Reading side-chain swaps in an antibody designed against an LprI-like protein

The starting design is an antibody Fv that sits against a mostly helical patch of its target, a lysozyme inhibitor LprI-like N-terminal domain-containing protein from Pseudomonadota. All structures and outcomes here are computed predictions, unverified by measurement.

Target sequence: MLLLLSGIAPAASFSCSSASSPDEKAICADRELSEKDVRMATTYDMLRKVVLMGGRGALQDEQTAWLQKRRECGKNTVCLSHLYDDRINTLDSQYQHIVASLNR

Starting design: VH: QVQLVQSGAEVKKPGASVKVSCKASGYTFTDSAINWMRQAPGQGLEWMGWIDSEYGVTTYADKFQGRVTFTLDTSISTAYMELSRLRSDDTAVYYCARNDYFSGVSGALDIWGQGTLVTVSS VL: DVVMTQSPLSLPVTLGQPASISCRSSQSVVNIFGLTLLHWYLQKPGQSPQLLIYEVSKRFSGVPDRFSGSGSGTDFTLKISRVEAEDVGVYYCMQEGPIPITFGQGTKLEIK

Backbone model:
Amino acid sequence: MLLLLSGIAPAASFSCSSASSPDEKAICADRELSEKDVRMATTYDMLRKVVLMGGRGALQDEQTAWLQKRRECGKNTVCLSHLYDDRINTLDSQYQHIVASLNR
Amino acid sequence: QVQLVQSGAEVKKPGASVKVSCKASGYTFTDSAINWMRQAPGQGLEWMGWIDSEYGVTTYADKFQGRVTFTLDTSISTAYMELSRLRSDDTAVYYCARNDYFSGVSGALDIWGQGTLVTVSS
Amino acid sequence: DVVMTQSPLSLPVTLGQPASISCRSSQSVVNIFGLTLLHWYLQKPGQSPQLLIYEVSKRFSGVPDRFSGSGSGTDFTLKISRVEAEDVGVYYCMQEGPIPITFGQGTKLEIK
Repeated sequence: MLLLLSGIAPAASFSCSSASSPDEKAICADRELSEKDVRMATTYDMLRKVVLMGGRGALQDEQTAWLQKRRECGKNTVCLSHLYDDRINTLDSQYQHIVASLNR
Repeated sequence: QVQLVQSGAEVKKPGASVKVSCKASGYTFTDSAINWMRQAPGQGLEWMGWIDSEYGVTTYADKFQGRVTFTLDTSISTAYMELSRLRSDDTAVYYCARNDYFSGVSGALDIWGQGTLVTVSS
Repeated sequence: DVVMTQSPLSLPVTLGQPASISCRSSQSVVNIFGLTLLHWYLQKPGQSPQLLIYEVSKRFSGVPDRFSGSGSGTDFTLKISRVEAEDVGVYYCMQEGPIPITFGQGTKLEIK
């Protein structure tokens, strides 16, 4: 009687039990994509908290547009990986710029 | 109708504190930032800082850091500005103004309160 | 801090004539998203300021088309093609690029 639990809590920022589109299903099935999704979503949420006024709306519009591009990748994991890497780099750069301006 | 309504005029002694309220109506309060400005008699506008109504994150102009506190009561869609250790040169009209993140005006202050005169005299 | 310098500070104008107000920033007012965050307000006598122009040149809802904004880099201009009596007041430019937010000194427009 040996039960090995290999289940890992969902790694994505969205519920994988509710994943319905090809891109979401592909992300949930691929550990590296799920980890990138969590990293991307965490960075976005942190940036939202420090970007006020005109920047808040622009950031939300950028994210909405990016999510549409992600949906257009469908299940293509190469497309998805590239899109996540670009978005993470953009968000990291924007965050560092804000932190630098706050330290003045 | 979108509007910001501020508390009434105040007369204070030097060394006291004043707390000005700014009540919002006609829009989703948590979709905005509330900015505080003041205008001394016959002078221009001076920015004091802002507070994000969603998270309550504050930024104060350096001149007021340590003397001003911004707070919120989101249950009644109200922002507050408290200025402590008042001096005679704090005599001014104090304004609240909003930036609505979704109005498309890119950080501009599209709705202003009517202003609150604070007079500091001995 | 970004210094916003307006000129002239006093602007007497004959009714129906054009008016022009300059605003110069000591540094760029472009934010990290590429928006040029330069705005214009009018404070009529005894009133709170009201938004006229946002993002350099965009007219706020309800603002007459005789008001126009322009500029690039650090030099910005508000123009009124034909001044009317209701245009009397103090005009302010404001920047929201770098923190802190700063205003110009104001330009008082009067009918002469």

Numbering runs sequentially along each chain. Heavy-chain Ala33, Asn35, Trp50, Asn99 and Tyr101 surround the target's Met53, while heavy-chain Asp52, Glu54 and Tyr55 meet its basic cluster of Arg48, Lys49 and Arg56. Light-chain Ile32 and Phe33 rest against the target's helices, and light-chain Glu96 hydrogen-bonds to its backbone at Gly54. Each variant is built on the baseline, the best design so far, and compared with it.

Q: Is the light-chain Phe33→Leu variant a better binder than the starting design?

A: No, it is predicted to be a poorer one. In CDR-L1, Phe33 lies against target Val51, Gly55, Ala58, Leu59, Glu62 and Gln94. Leucine is also hydrophobic, but probably cannot cover that surface as a broad ring does. Its own placement is uncertain, and Phe33 stays.

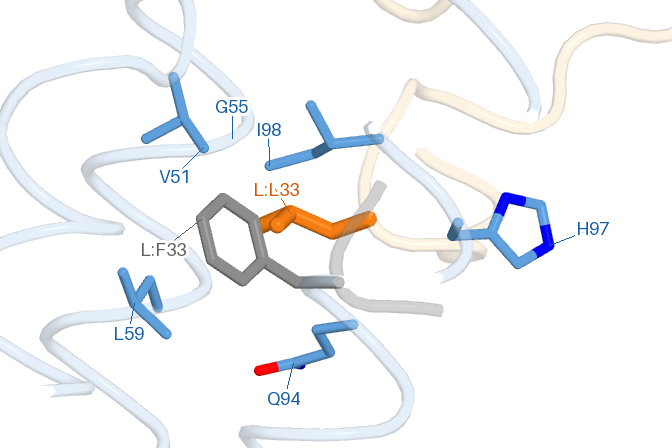
Light-chain Phe33→Leu with the old binder overlaid on the new pose, showing the old side chain in gray, the new in orange, and target Val51, Gly55, Leu59, Gln94, His97 and Ile98 in blue. In every panel, a dashed line is a polar contact in that particular model; the description keeps to bonds found in a majority of the models.

Q: What verdict would you give heavy-chain Asn35→Trp?

A: Very unfavorable; predicted binding drops sharply. Asn35, in CDR-H1, lines the pocket around target Met53. The variant cannot be placed reliably, but a bulky indole plausibly takes up room the methionine needs. The swap is dropped.

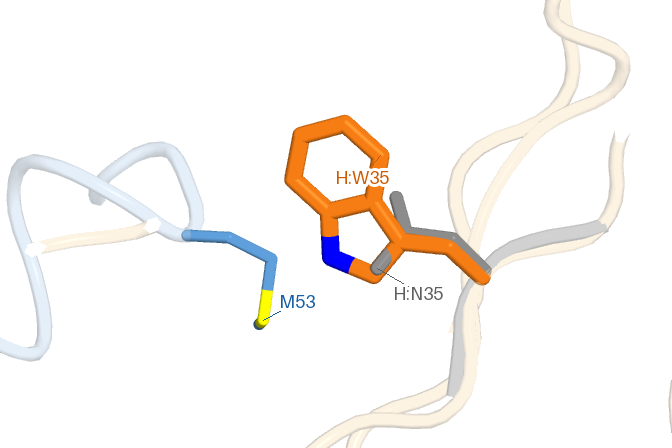
Heavy-chain Asn35→Trp beside target Met53, with the old binder overlaid on the new pose.

Q: Is heavy-chain Asn99→Ser bad news for binding?

A: No, the prediction is good news, and this becomes the baseline. Serine keeps this CDR-H3 position's contact with target Met53, though heavy-chain Asn35 and light-chain Glu96 lose theirs. Heavy-chain Tyr101 now presses against target Arg48 and hydrogen-bonds to it, and heavy-chain Asp52 adds packing against target Arg56. The smaller side chain may let its neighbors settle closer to the arginines.

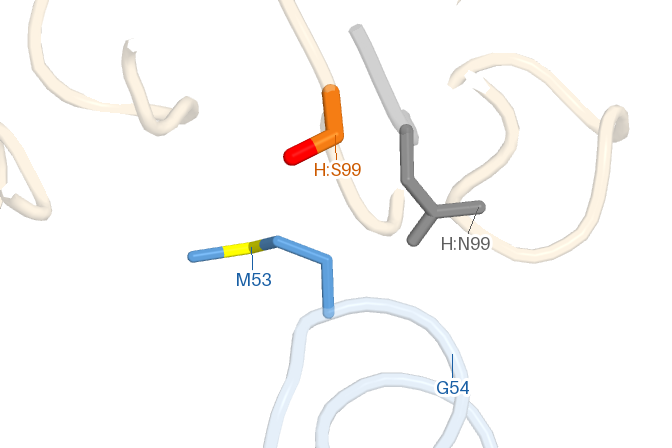
Heavy-chain Asn99→Ser with target Met53 and Gly54.

Q: Does heavy-chain Val57→Thr undermine what the baseline does well?

A: No, its predicted binding keeps pace. Val57, in CDR-H2, only grazes target Lys49, and the similarly shaped but more polar threonine makes no lasting contact. Heavy-chain Asp52 loses its packing against target Arg56 at no evident cost. With nothing gained, Val57 remains.

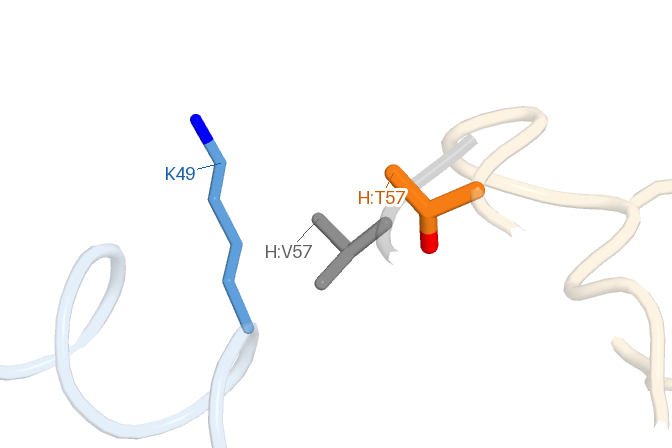
Heavy-chain Val57→Thr with target Lys49.

Q: Does light-chain Ile32→Thr make a better binder than the baseline?

A: No, it is expected to bind far more poorly. Ile32, in CDR-L1, nestles against target Gln94, His97 and Ile98 along one helix. Threonine keeps the branching but is shorter and carries a hydroxyl, which likely spoils a nonpolar fit. No dependable pose emerges to confirm this, and Ile32 is kept.

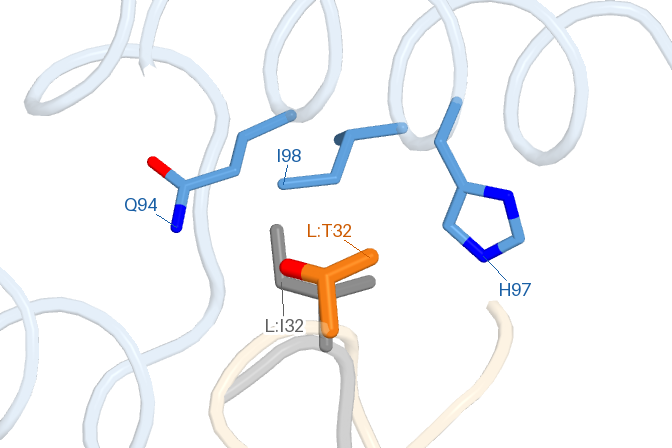
Light-chain Ile32→Thr with target Gln94, His97 and Ile98.

Q: How would you judge heavy-chain Leu109→Phe together with light-chain Asn31→Asp?

A: Very unfavorable; computed binding falls steeply, and neither is kept. Heavy-chain Leu109, in CDR-H3, has no consistent target contact, while light-chain Asn31, in CDR-L1, brushes target Gly54 and Gly55. The larger ring could disturb the antibody's own packing, or the new charge could be partly buried without a partner. With an uncertain structure and both swaps made at once, neither can be singled out.

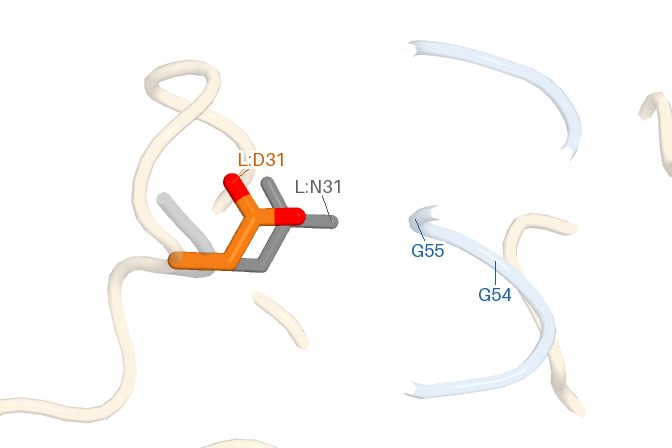
Light-chain Asn31→Asp with target Gly54 and Gly55.

Q: Would light-chain Ile101→Ala be bad news?

A: Yes, binding is predicted to weaken, so Ile101 stays. This CDR-L3 isoleucine touches target Leu52, which alanine seems too short to reach. Light-chain Glu96 also loses the contact it has with Leu52 in the baseline, and heavy-chain Tyr101 trades packing against target Arg48 for Gly57. Thinner hydrophobic cover around Leu52 is a likely cause.

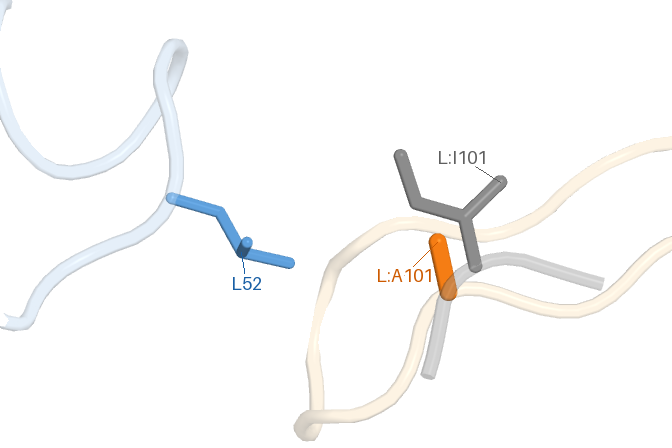
Light-chain Ile101→Ala with target Leu52.

Q: Does light-chain Leu35→Asp undercut the baseline?

A: Yes, severely, according to the prediction. Leu35, in CDR-L1, leans on target Ala58, whose methyl group offers nothing to a carboxylate. The variant's pose is unresolved, but pulling a charge out of water onto that nonpolar spot is probably costly. Leu35 is retained.

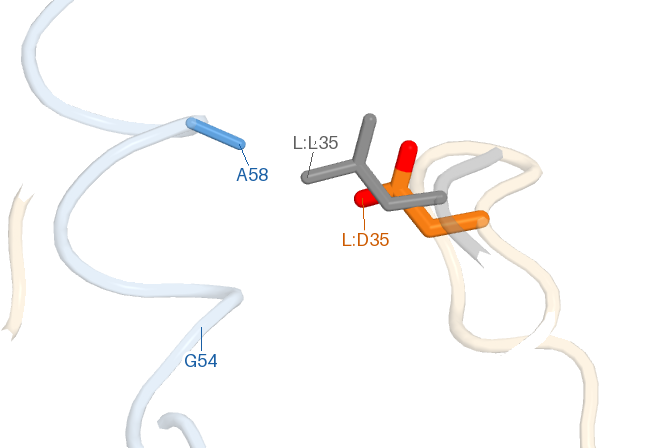
Light-chain Leu35→Asp with target Gly54 and Ala58.

Q: Is the heavy-chain Tyr55→Asn variant a better binder than the baseline?

A: No, it is modelled as a much poorer one. Tyr55, in CDR-H2, hydrogen-bonds to target Arg48 and lies against Arg48, Lys49 and Arg56. Aromatic rings suit these long cationic side chains. Asparagine can hydrogen-bond but presumably lacks the reach and surface, although its contacts cannot be read with confidence. Tyr55 stays.

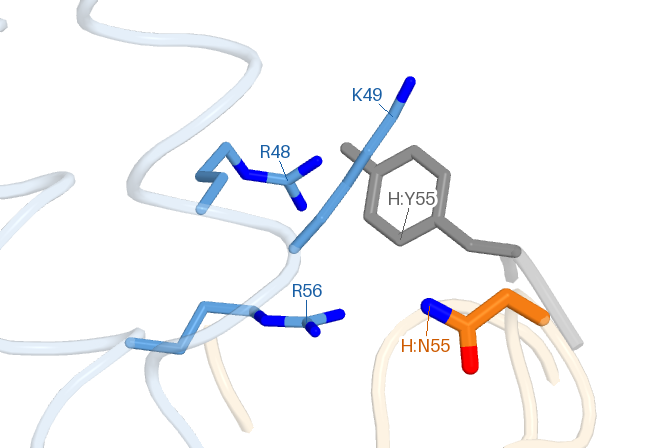
Heavy-chain Tyr55→Asn with target Arg48, Lys49 and Arg56.

Q: What is your verdict on heavy-chain Ser99→Met?

A: Strongly unfavorable; expected binding goes far down. Ser99 sits against target Met53, and methionine in its place gives no trustworthy pose. Serine beats both asparagine and the longer methionine here, suggesting that space matters more than added hydrophobicity. Ser99 carries on.

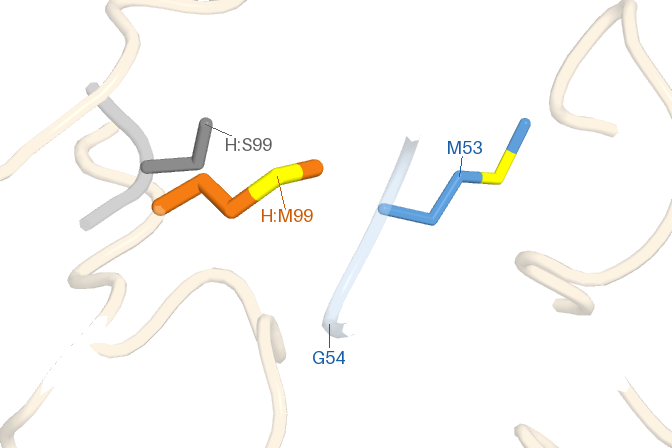
Heavy-chain Ser99→Met with target Met53 and Gly54.

Q: Does heavy-chain Phe102→Lys spell trouble for binding?

A: No, predicted binding improves, and the swap joins the baseline. Phe102, in CDR-H3, only skims target Gln60. Lysine holds no steady contact, and heavy-chain Asp52 loses its packing against target Arg56, so the contacts do not explain the gain. A charged side chain may simply suit a spot that seems to face solvent.

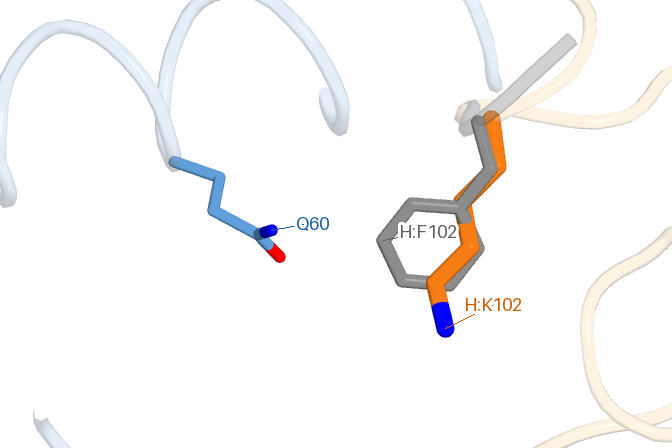
Heavy-chain Phe102→Lys with target Gln60.

Q: Do light-chain Gly97→Val and Pro98→Leu, made together, undermine the baseline?

A: No, they are predicted to build on it, and both are carried forward. In CDR-L3, Val97 grazes target Leu52 as glycine does, while Leu98 lightly touches target Leu52 and Ser101, where proline has no stable contact. Light-chain Glu96 gains a hydrogen bond to the backbone of target Met53, and light-chain Ile101 stops packing against Leu52. The loop may be reseating itself, but the credit belongs to the pair.

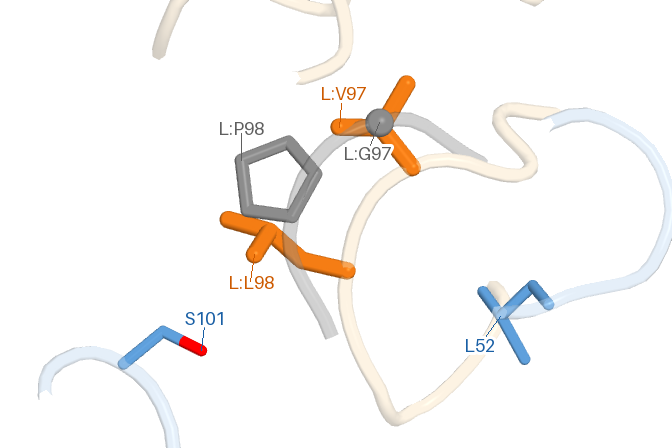
Light-chain Gly97→Val and Pro98→Leu with target Leu52 and Ser101.

Q: Does light-chain Ile99→Val give a better binder than this new baseline?

A: No, the two are predicted to be on par. Either side chain at this CDR-L3 position rests on target Leu52, so isoleucine's extra carbon appears dispensable. The baseline keeps Ile99.

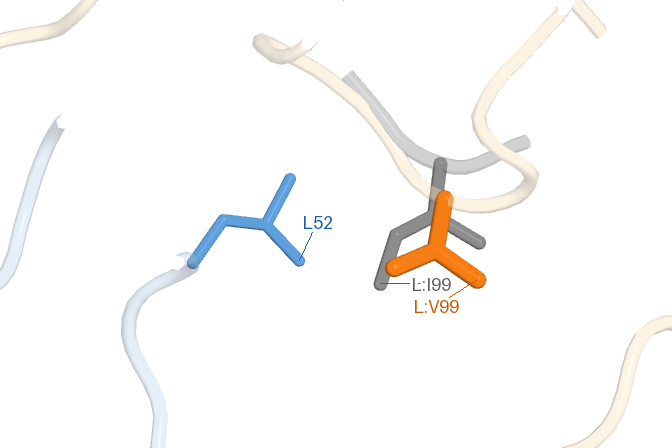
Light-chain Ile99→Val with target Leu52.

Q: What verdict fits heavy-chain Tyr55→Arg combined with light-chain Asn31→Glu?

A: Very unfavorable; modelled binding drops a long way, and both are discarded. Heavy-chain Arg55 loses tyrosine's hydrogen bond and packing, merely brushing target Arg48 and Lys49. Light-chain Glu31 grazes target Ala58 instead of Gly54 and Gly55. Heavy-chain Tyr101 exchanges packing against target Arg48 for contacts with Gly57 and Gln60, while heavy-chain Ala33 leaves target Met53 and light-chain Glu96 leaves target Leu52. Repulsion between arginine and the basic cluster is plausible, but the glutamate could also be responsible.

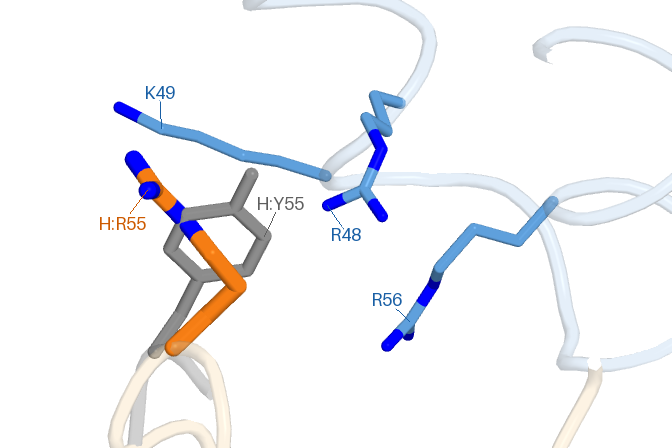
Heavy-chain Tyr55→Arg with target Arg48, Lys49 and Arg56.

Q: Is light-chain Glu96→Thr bad news for binding?

A: Yes, the predicted loss is large, and Glu96 stays. From CDR-L3, glutamate touches target Leu52 and hydrogen-bonds to the backbone of Met53 and Gly54, whereas threonine only rests against Met53. Packing around that methionine is reshuffled, with heavy-chain Ala33 and Tyr101 giving way to heavy-chain Leu109 and light-chain Ile101. A carboxylate suits the free backbone NH groups at the start of a helix, and the new packing apparently cannot replace those bonds.

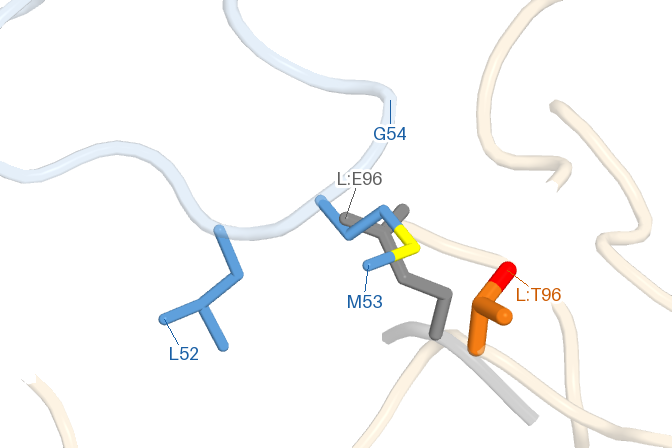
Light-chain Glu96→Thr with target Leu52, Met53 and Gly54.

The best design overall carries heavy-chain Asn99→Ser and Phe102→Lys with light-chain Gly97→Val and Pro98→Leu. It is predicted to bind far better than the start, with moderate confidence in the modelled interface.

Final design: VH: QVQLVQSGAEVKKPGASVKVSCKASGYTFTDSAINWMRQAPGQGLEWMGWIDSEYGVTTYADKFQGRVTFTLDTSISTAYMELSRLRSDDTAVYYCARSDYKSGVSGALDIWGQGTLVTVSS VL: DVVMTQSPLSLPVTLGQPASISCRSSQSVVNIFGLTLLHWYLQKPGQSPQLLIYEVSKRFSGVPDRFSGSGSGTDFTLKISRVEAEDVGVYYCMQEVLIPITFGQGTKLEIK

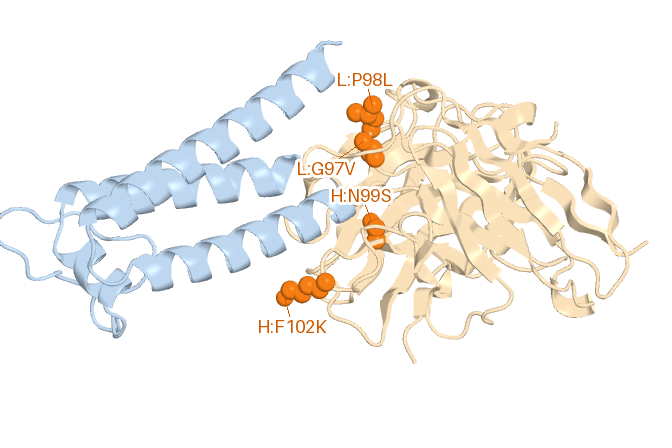
The whole final complex, with the target in pale blue, the binder in pale orange, and side chains that differ from the start as orange spheres.

The predictions favor a binder that encloses target Leu52 and Met53 without crowding them. Heavy-chain Ala33, Trp50 and Tyr101 form the walls, with a small serine at heavy-chain 99. Light-chain Glu96 anchors the target's backbone, and either isoleucine or valine serves at light-chain 99. The target's basic cluster is met by acidic heavy-chain Asp52 and Glu54 and aromatic Tyr55. Its helices favor hydrophobic light-chain partners: isoleucine at 32, a ring at 33 and leucine at 35. At the rim, heavy-chain Lys102 and the light-chain Val97 and Leu98 pair are favored for less certain reasons.

The same predictions argue against bulk at heavy-chain 35 or 99, smaller or more polar replacements for light-chain Ile32, Phe33 and Leu35, trimming light-chain Ile101 to alanine, and giving up heavy-chain Tyr55 or light-chain Glu96. An acid at light-chain 31 is suspect, though it is never tested alone.